# Tuning a minibinder against a DUF5618 protein

The target is a DUF5618 domain-containing protein from Candidatus Nephrothrix sp. EaCA: MYAVSSCVYFQLLADLQKLFPVNTQEIADQYKKALRRMNNAKEILSAKAGKEGKYYHYEDVKYVKKACRVAYKAVLIAINAYLEMKGKTVNGKPDLVNLNDYRRALNDDTEMFNDYNNARSTLYCAGGNGNLNSLTIASGMESGDAIINAIRPAD

The starting binder is an 88-residue miniprotein: SEKKRRIRKMEENWQLQGFLLTQRFERYIKKAEEAVAAAAAAEGPGAVSPEEFERRMAIARDEVAFSFLPEAAKLRERKEEIEKLKKQ

Computed backbone of the complex, before any changes:
């Protein structure tokens, strides 16, 4: 005890920090931020975009655009955190990083690759430009949720 | 090439597994520190000297760290395997 007070602890901590420098608290904060933005997007849809009619569409294009753009920003927060956890980064602001950058970063991660492509297609490209189809948007929200869940801190 | 792609995938998974190990280690350390603090508080004001409190903390931290050494060793071995494949 005398010579080894916390010796194992400090050695292991130093080893882990050297080998795995990604800050765990930063990832946890990014998860909370992404989840909050996704929940806000869902609230905008349920409270402001209008109820689905007979043909599975929202009524208010302004709020559909807003919700889908907020949801896509949540997706980007989560995908950037996910890549960081794997030791990768895709530099740039959300609007400046293109599809090919993320596709290259995810090329060996089939499920995440597919979820990202779907979220971009349905939320950024479709809903964000006024497509009111509620099934299309729900598909994108589901893909976005899967991406956000991939960075959820372990309990 | 396919070999290079496989090695990159192994490195990415290794990095992810290391992140998850670090996260669990930090959580378990926090739990152990909270348990030591709660036990000391239960003994009453002034019952546990600062020196004894730090001694209990050091022991608790080392017990947690010791329990994580096997997993840390496995990650180190995995890294060595990846480095060997890079040299083939």
């Amino acid at each position: 005890m005398y010579a080894v007070s916390s010796c194992v602890y400090f050695q292991l901590l130093a080893d882990l920090q050297k080998l795995f420098p990604v800050n765990t608290q930063e990832i946890a904060d990014q998860y909370k931020k992404a989840l909050r933005r996704m929940n806000n997007a869902k609230e905008i849809l349920s409270a402001k975009a209008g109820k689905e009619g007979k043909y599975y569409h929202y009524e208010d294009v302004k709020y559909v655009k807003k919700a889908c753009r907020v949801a896509y920003k949540a997706v980007l927060i989560a995908i950037n955190a996910y890549l960081e956890m794997k030791g990768k980064t895709v530099n740039g602001k959300p609007d400046l990083v293109n599809l090919n950058d993320y596709r290259r970063a995810l090329n060996d991660d089939t499920e995440m690759f597919n979820d990202y492509n779907n979220a971009r297609s349905t939320l950024y490209c479709a809903g964000g430009n006024g497509n009111l189809n509620s099934l299309t948007i729900a598909s994108g929200m589901e893909s976005g949720d899967a991406i956000i869940n991939a960075i959820r801190p372990a309990d | 090439s396919e070999k290079k792609r496989r090695i990159r995938k192994m490195e990415e998974n290794w990095q992810l597994q290391g992140f998850l190990l670090t996260q669990r280690f930090e959580r378990y350390i926090k739990k152990a520190e909270e348990a030591v603090a709660a036990a000391a508080a239960a003994e009453g004001p002034g019952a546990v000297s600062p020196e004894e409190f730090e001694r209990r903390m050091a022991i608790a931290r080392d017990e947690v760290a010791f329990s994580f050494l096997p997993e840390a060793a496995k990650l180190r071995e995995r890294k060595e395997e990846i480095e060997k494949l890079k040299k083939q």

The binder's first helix lies across hydrophobic target residues, including L16, F20 and M85, near the charged K86 and K88. Its second helix meets the target around V8, Y9 and L12. Every structure and outcome here is a computed prediction, untested by experiment.

## 1. What does N13D do to binding?

It enhances predicted binding and becomes the incumbent, the design to beat. Neither side chain at this first-helix position keeps contact with the target. Binder A58 gains a backbone hydrogen bond to target S6, but any link to the distant change is unclear.

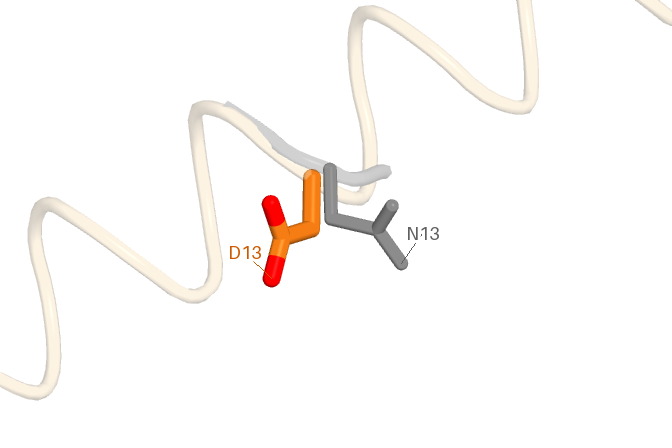
N13D, with no target residue near enough to draw; close-ups show old side chains in gray, new ones in orange and target residues in blue. Here and below, any dashes link polar atoms that lie close in one sampled model; only those that persist from model to model count as bonds in the text.

## 2. Does F66V compromise binding?

No, predicted binding is intact, though the incumbent stays. On the second helix, phenylalanine only grazes target V8, while valine rests against it. The ring appears dispensable.

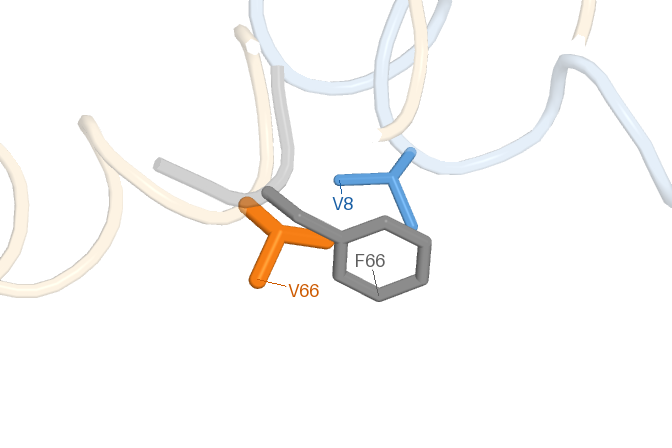
F66V beside target V8.

## 3. Where does K9Y/E12D/Q23K land relative to the incumbent?

Far below it, with no reliable binding mode predicted. In the incumbent, K9 brushes target D108, E12 forms salt bridges with target K86 and K88, and Q23 hydrogen-bonds to the target's A154 backbone. Aspartate may be too short for those bridges, but no change is isolated.

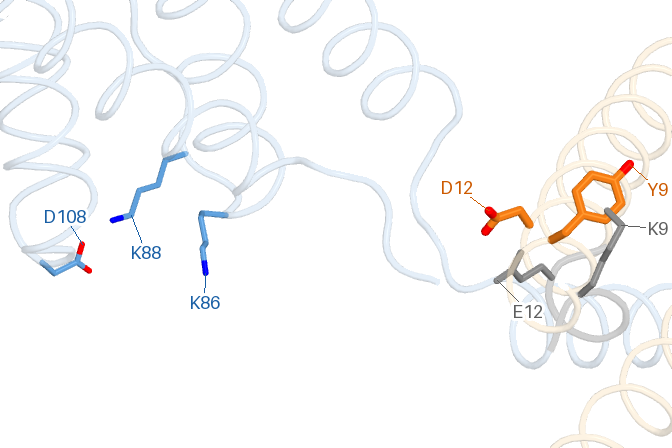
E12D and K9Y near target K86, K88 and D108.

## 4. What does Q23M do to binding?

It sharply impairs predicted binding. Methionine keeps glutamine's contact with target P153 and adds T24, but cannot make the hydrogen bond to the A154 backbone. In this setting, the extra packing apparently fails to repay that loss.

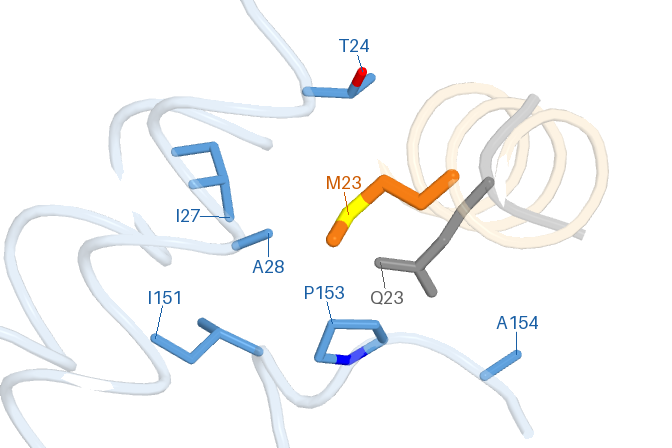
Q23M among target T24, I27, A28, P153 and A154.

## 5. Does G18A compromise binding?

Yes, severely, the prediction says. Glycine on the first helix just skims target F20. Alanine presses against it, while binder W14 and L75 lose their hold on that ring. Even a methyl group seems to crowd this spot.

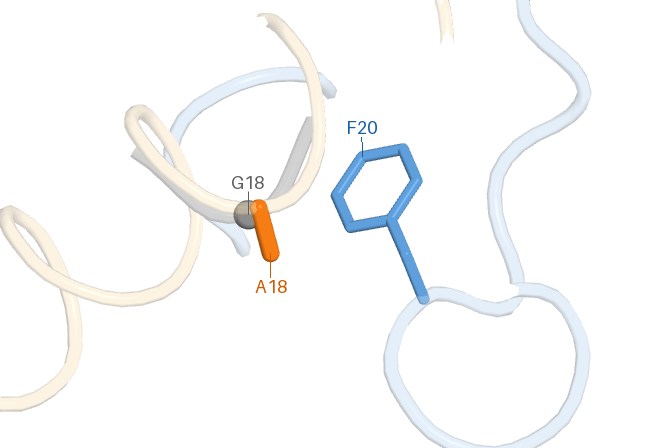
G18A beside target F20.

## 6. Where does L21F land relative to the incumbent?

On par in the prediction, so it is not kept. Phenylalanine turns a glancing contact with target L16 into real packing. Lost contacts may offset that: binder R27 with the target's A154 backbone, and binder L69 with target L12.

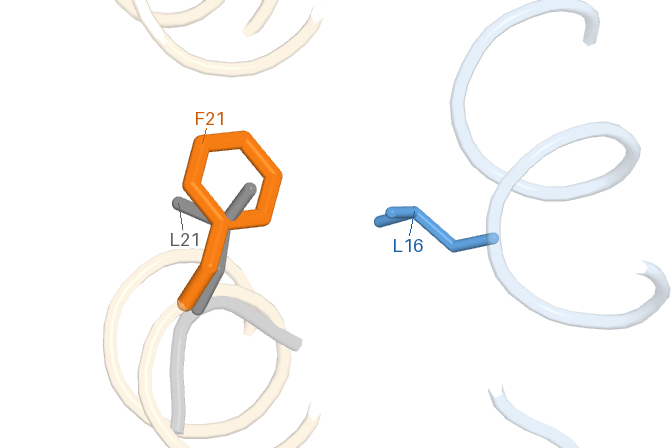
L21F beside target L16.

## 7. What does R5M/E12Y/D62L do to binding?

It greatly impairs predicted binding, leaving no dependable pose. R5 was marginal, but E12 paired with the target lysines, and D62 on the second helix hydrogen-bonded to the backbone of target V8 and Y9. Losing either acid could be responsible.

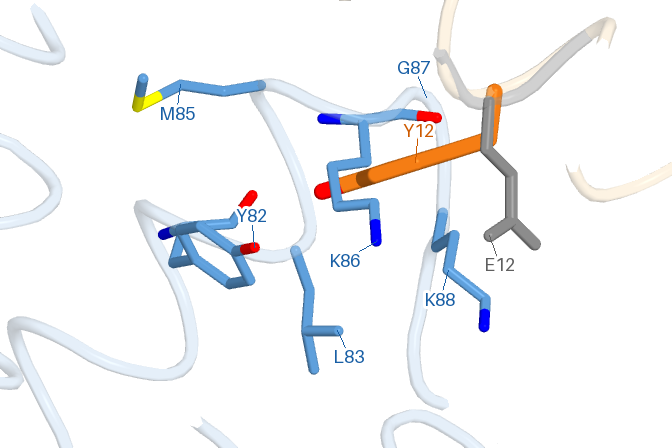
E12Y, overlaid on the earlier design's pose, near target M85, K86 and K88.

## 8. Does R5H/T22F/D62A compromise binding?

Yes, heavily: the prediction finds no convincing placement. A bulky ring replaces the small threonine against target T24, and alanine cannot make D62's hydrogen bonds. Both are plausible causes, and neither is tested alone.

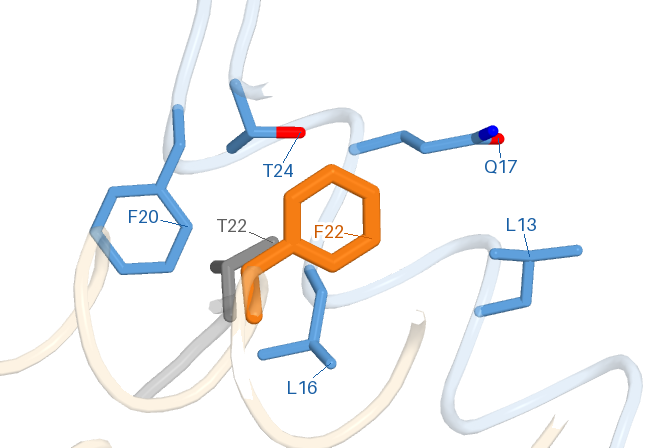
T22F near target L16, F20 and T24.

## 9. Where does E12K land relative to the incumbent?

Far below it, without a trustworthy predicted pose. This lone change puts a positive charge where glutamate bridged target K86 and K88. Attraction presumably becomes repulsion, which could also mean the earlier variants at 12 suffered from weakening this pairing.

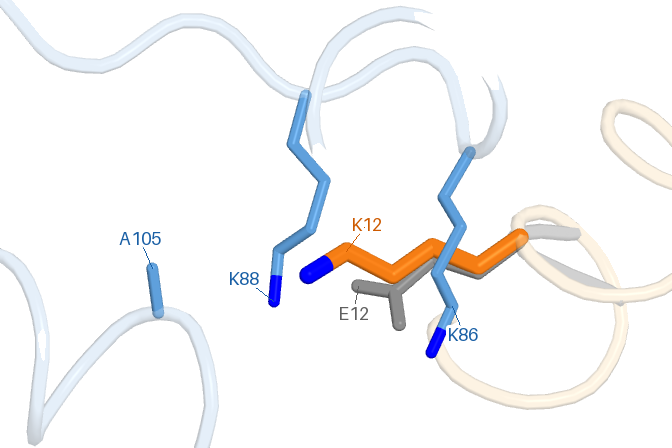
E12K, overlaid on the earlier design's pose, near target K86 and K88.

## 10. What does W14L do to binding?

It leaves predicted binding about the same, and the incumbent stands. Tryptophan covers target L19 and F20, whereas leucine holds only F20. Binder R76 and K79 pick up L19, perhaps compensating.

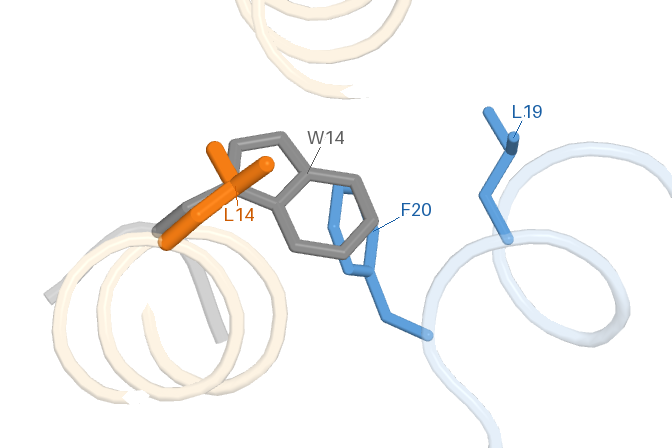
W14L beside target L19 and F20.

## 11. Does Q15N/L16N/R27K compromise binding?

Yes, predicted binding falls steeply. N15 preserves contact with target K86 and G87, but N16 scarcely reaches M85 and K86, where leucine sat snugly. K27 keeps the hydrogen bond to target D155 and drops A154. A polar side chain facing methionine is a likely, though unproven, culprit.

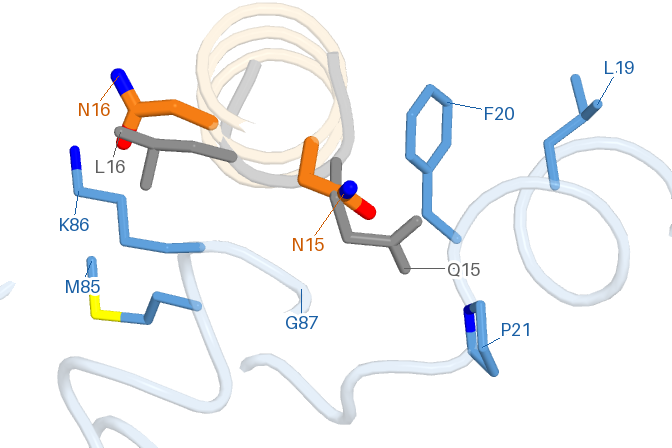
Q15N and L16N near target M85, K86 and G87.

## 12. Where does G18V land relative to the incumbent?

Far below it in the prediction. Like alanine, valine leans on target F20, and binder W14 and L75 again let go. The repetition suggests that glycine leaves room for F20 to settle among its neighbors.

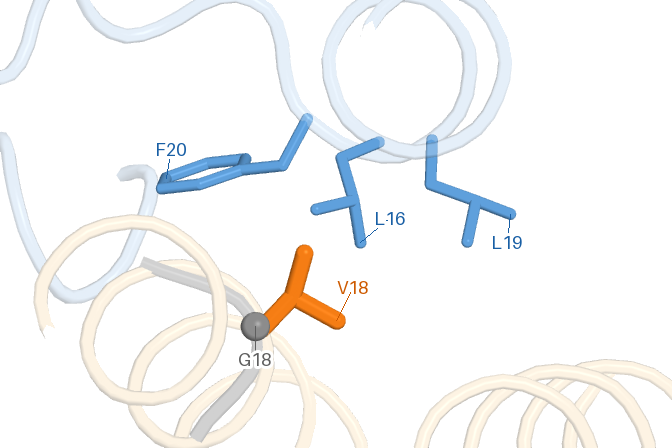
G18V near target L16, L19 and F20.

## 13. What does L16T/F25Y/L69M do to binding?

It badly impairs predicted binding, and no credible pose emerges. All the original side chains make hydrophobic contacts: L16 with target M85, F25 with target Y9, L12, L13 and L16, and L69 with target V8 and L12. Tyrosine's hydroxyl may suit that greasy patch poorly, but the effects are inseparable.

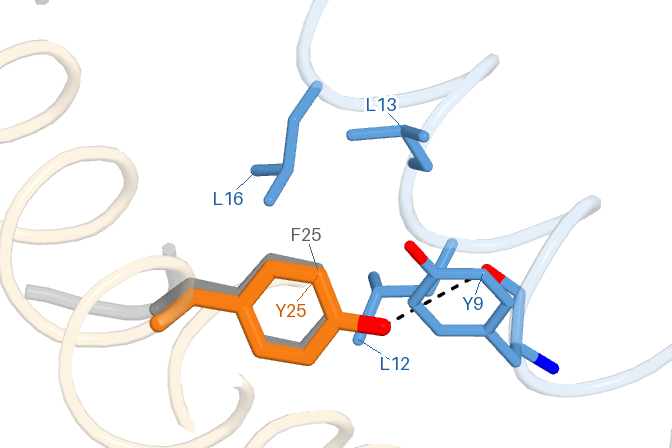
F25Y among target Y9, L12, L13 and L16.

## 14. Does R5D/G18L/F66L compromise binding?

Yes, drastically, with no well-defined complex predicted. The original residues touch the target only lightly. Leucine at 18 fits the pattern of crowding target F20, although aspartate near target D108 could add repulsion.

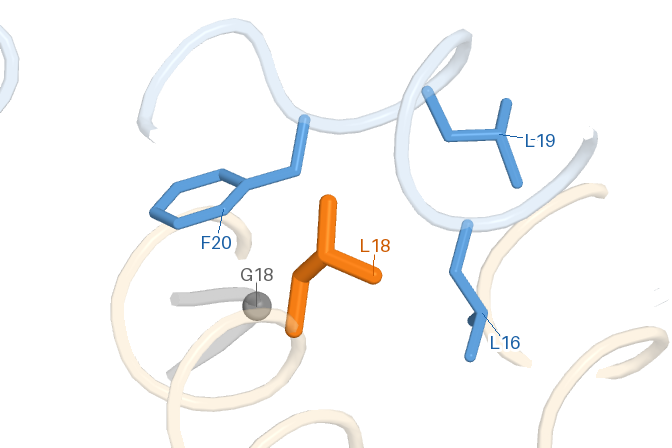
G18L near target L16, L19 and F20.

## 15. Where does L20R land relative to the incumbent?

Above it in the prediction, so it takes over, carrying N13D along. Leucine on the first helix has no lasting target contact. The longer arginine donates hydrogen bonds to the backbone of target A150 and R152. These seem to outweigh binder Q23 losing target P153 and binder R27 losing its bond to A154.

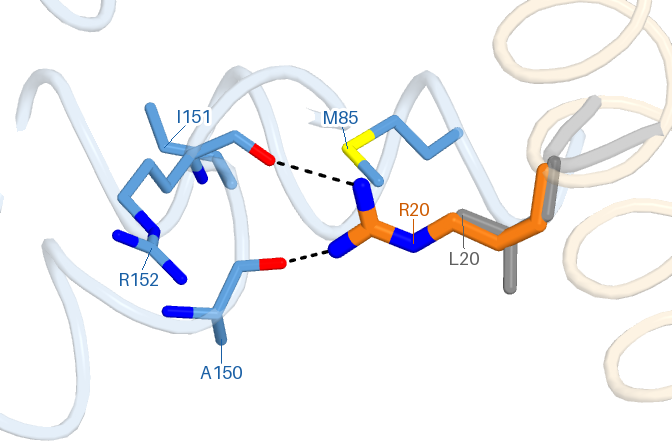
L20R near target M85, A150, I151 and R152.

## 16. What does F19V/Q23M/F66N do to binding?

It enhances predicted binding and becomes the incumbent. Valine keeps target V22 and M85 but gives up T24 and I27. Where Q23 by now touches only target T24, methionine spreads across T24, I27, A28 and P153. N66, like phenylalanine, hardly meets target V8.

Q23M alone was costly, so context apparently matters. Shrinking residue 19 may make room for methionine, and glutamine has no hydrogen bond left to lose. No variant separates these possibilities.

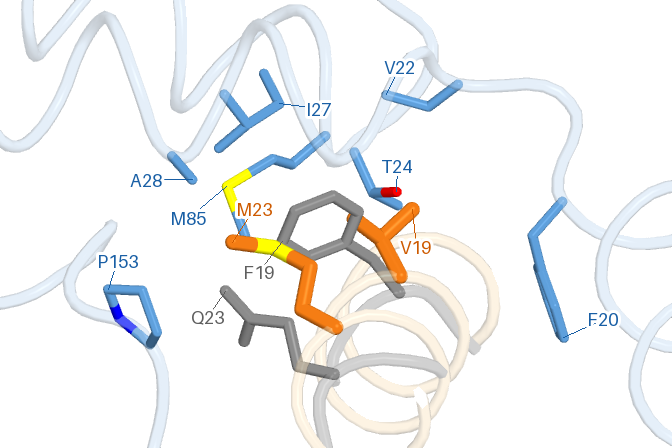
F19V and Q23M among target V22, T24, I27, A28, M85 and P153.

## 17. Does W14L/T22I/R24E compromise binding?

No, predicted binding holds about level, and the incumbent remains. L14 again releases target L19, I22 adds target L16 to its T24 contact, and residue 24 touches target A154 with either charge. Binder E12 loses its salt bridge to target K86, so gains and losses may cancel.

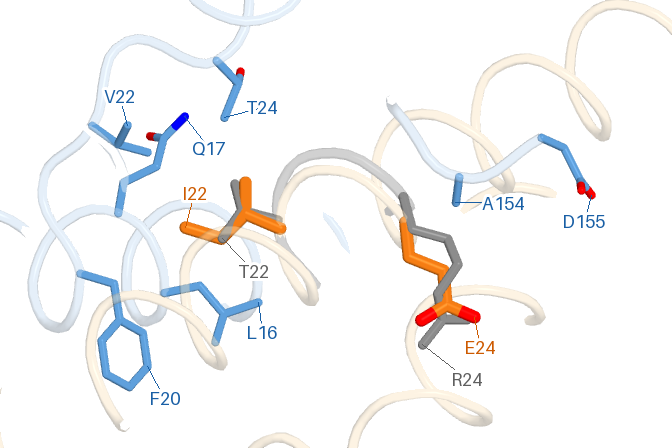
T22I and R24E near target L16, T24, A154 and D155.

## What this target wants

The best design carries N13D/F19V/L20R/Q23M/F66N and is predicted to bind far better than the start: SEKKRRIRKMEEDWQLQGVRLTMRFERYIKKAEEAVAAAAAAEGPGAVSPEEFERRMAIARDEVANSFLPEAAKLRERKEEIEKLKKQ

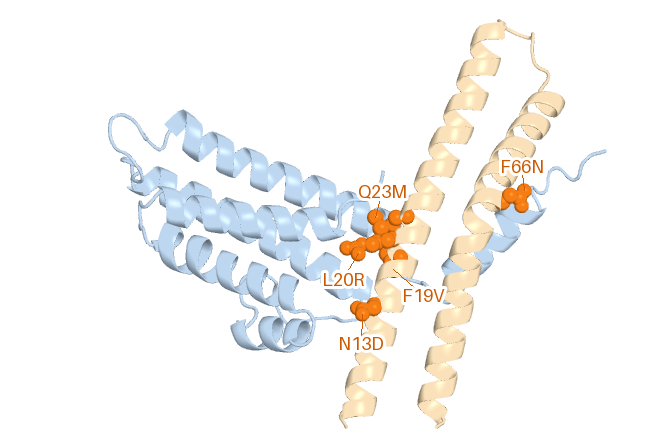
The final complex, with the target pale blue, the binder pale orange and side chains that differ from the start as orange spheres.

The predictions favor glutamate at binder position 12, facing target K86 and K88, and glycine at 18, leaving space for target F20. They also favor arginine at 20, reaching the target's A150 backbone. Methionine at 23 does well alongside valine at 19 and the other retained changes, covering target I27, A28 and P153. Aspartate at 13 helps for unclear reasons.

Binder L16, F25 and L69 supply hydrophobic packing, while D62 hydrogen-bonds to the backbone of target V8 and Y9. Keeping them looks prudent, though they were only changed in combinations. Binder positions 14, 21 and 66 appear more forgiving.

The clearest things to avoid, by these predictions, are a positive charge at 12, anything larger than glycine at 18, and methionine at 23 without its supporting changes.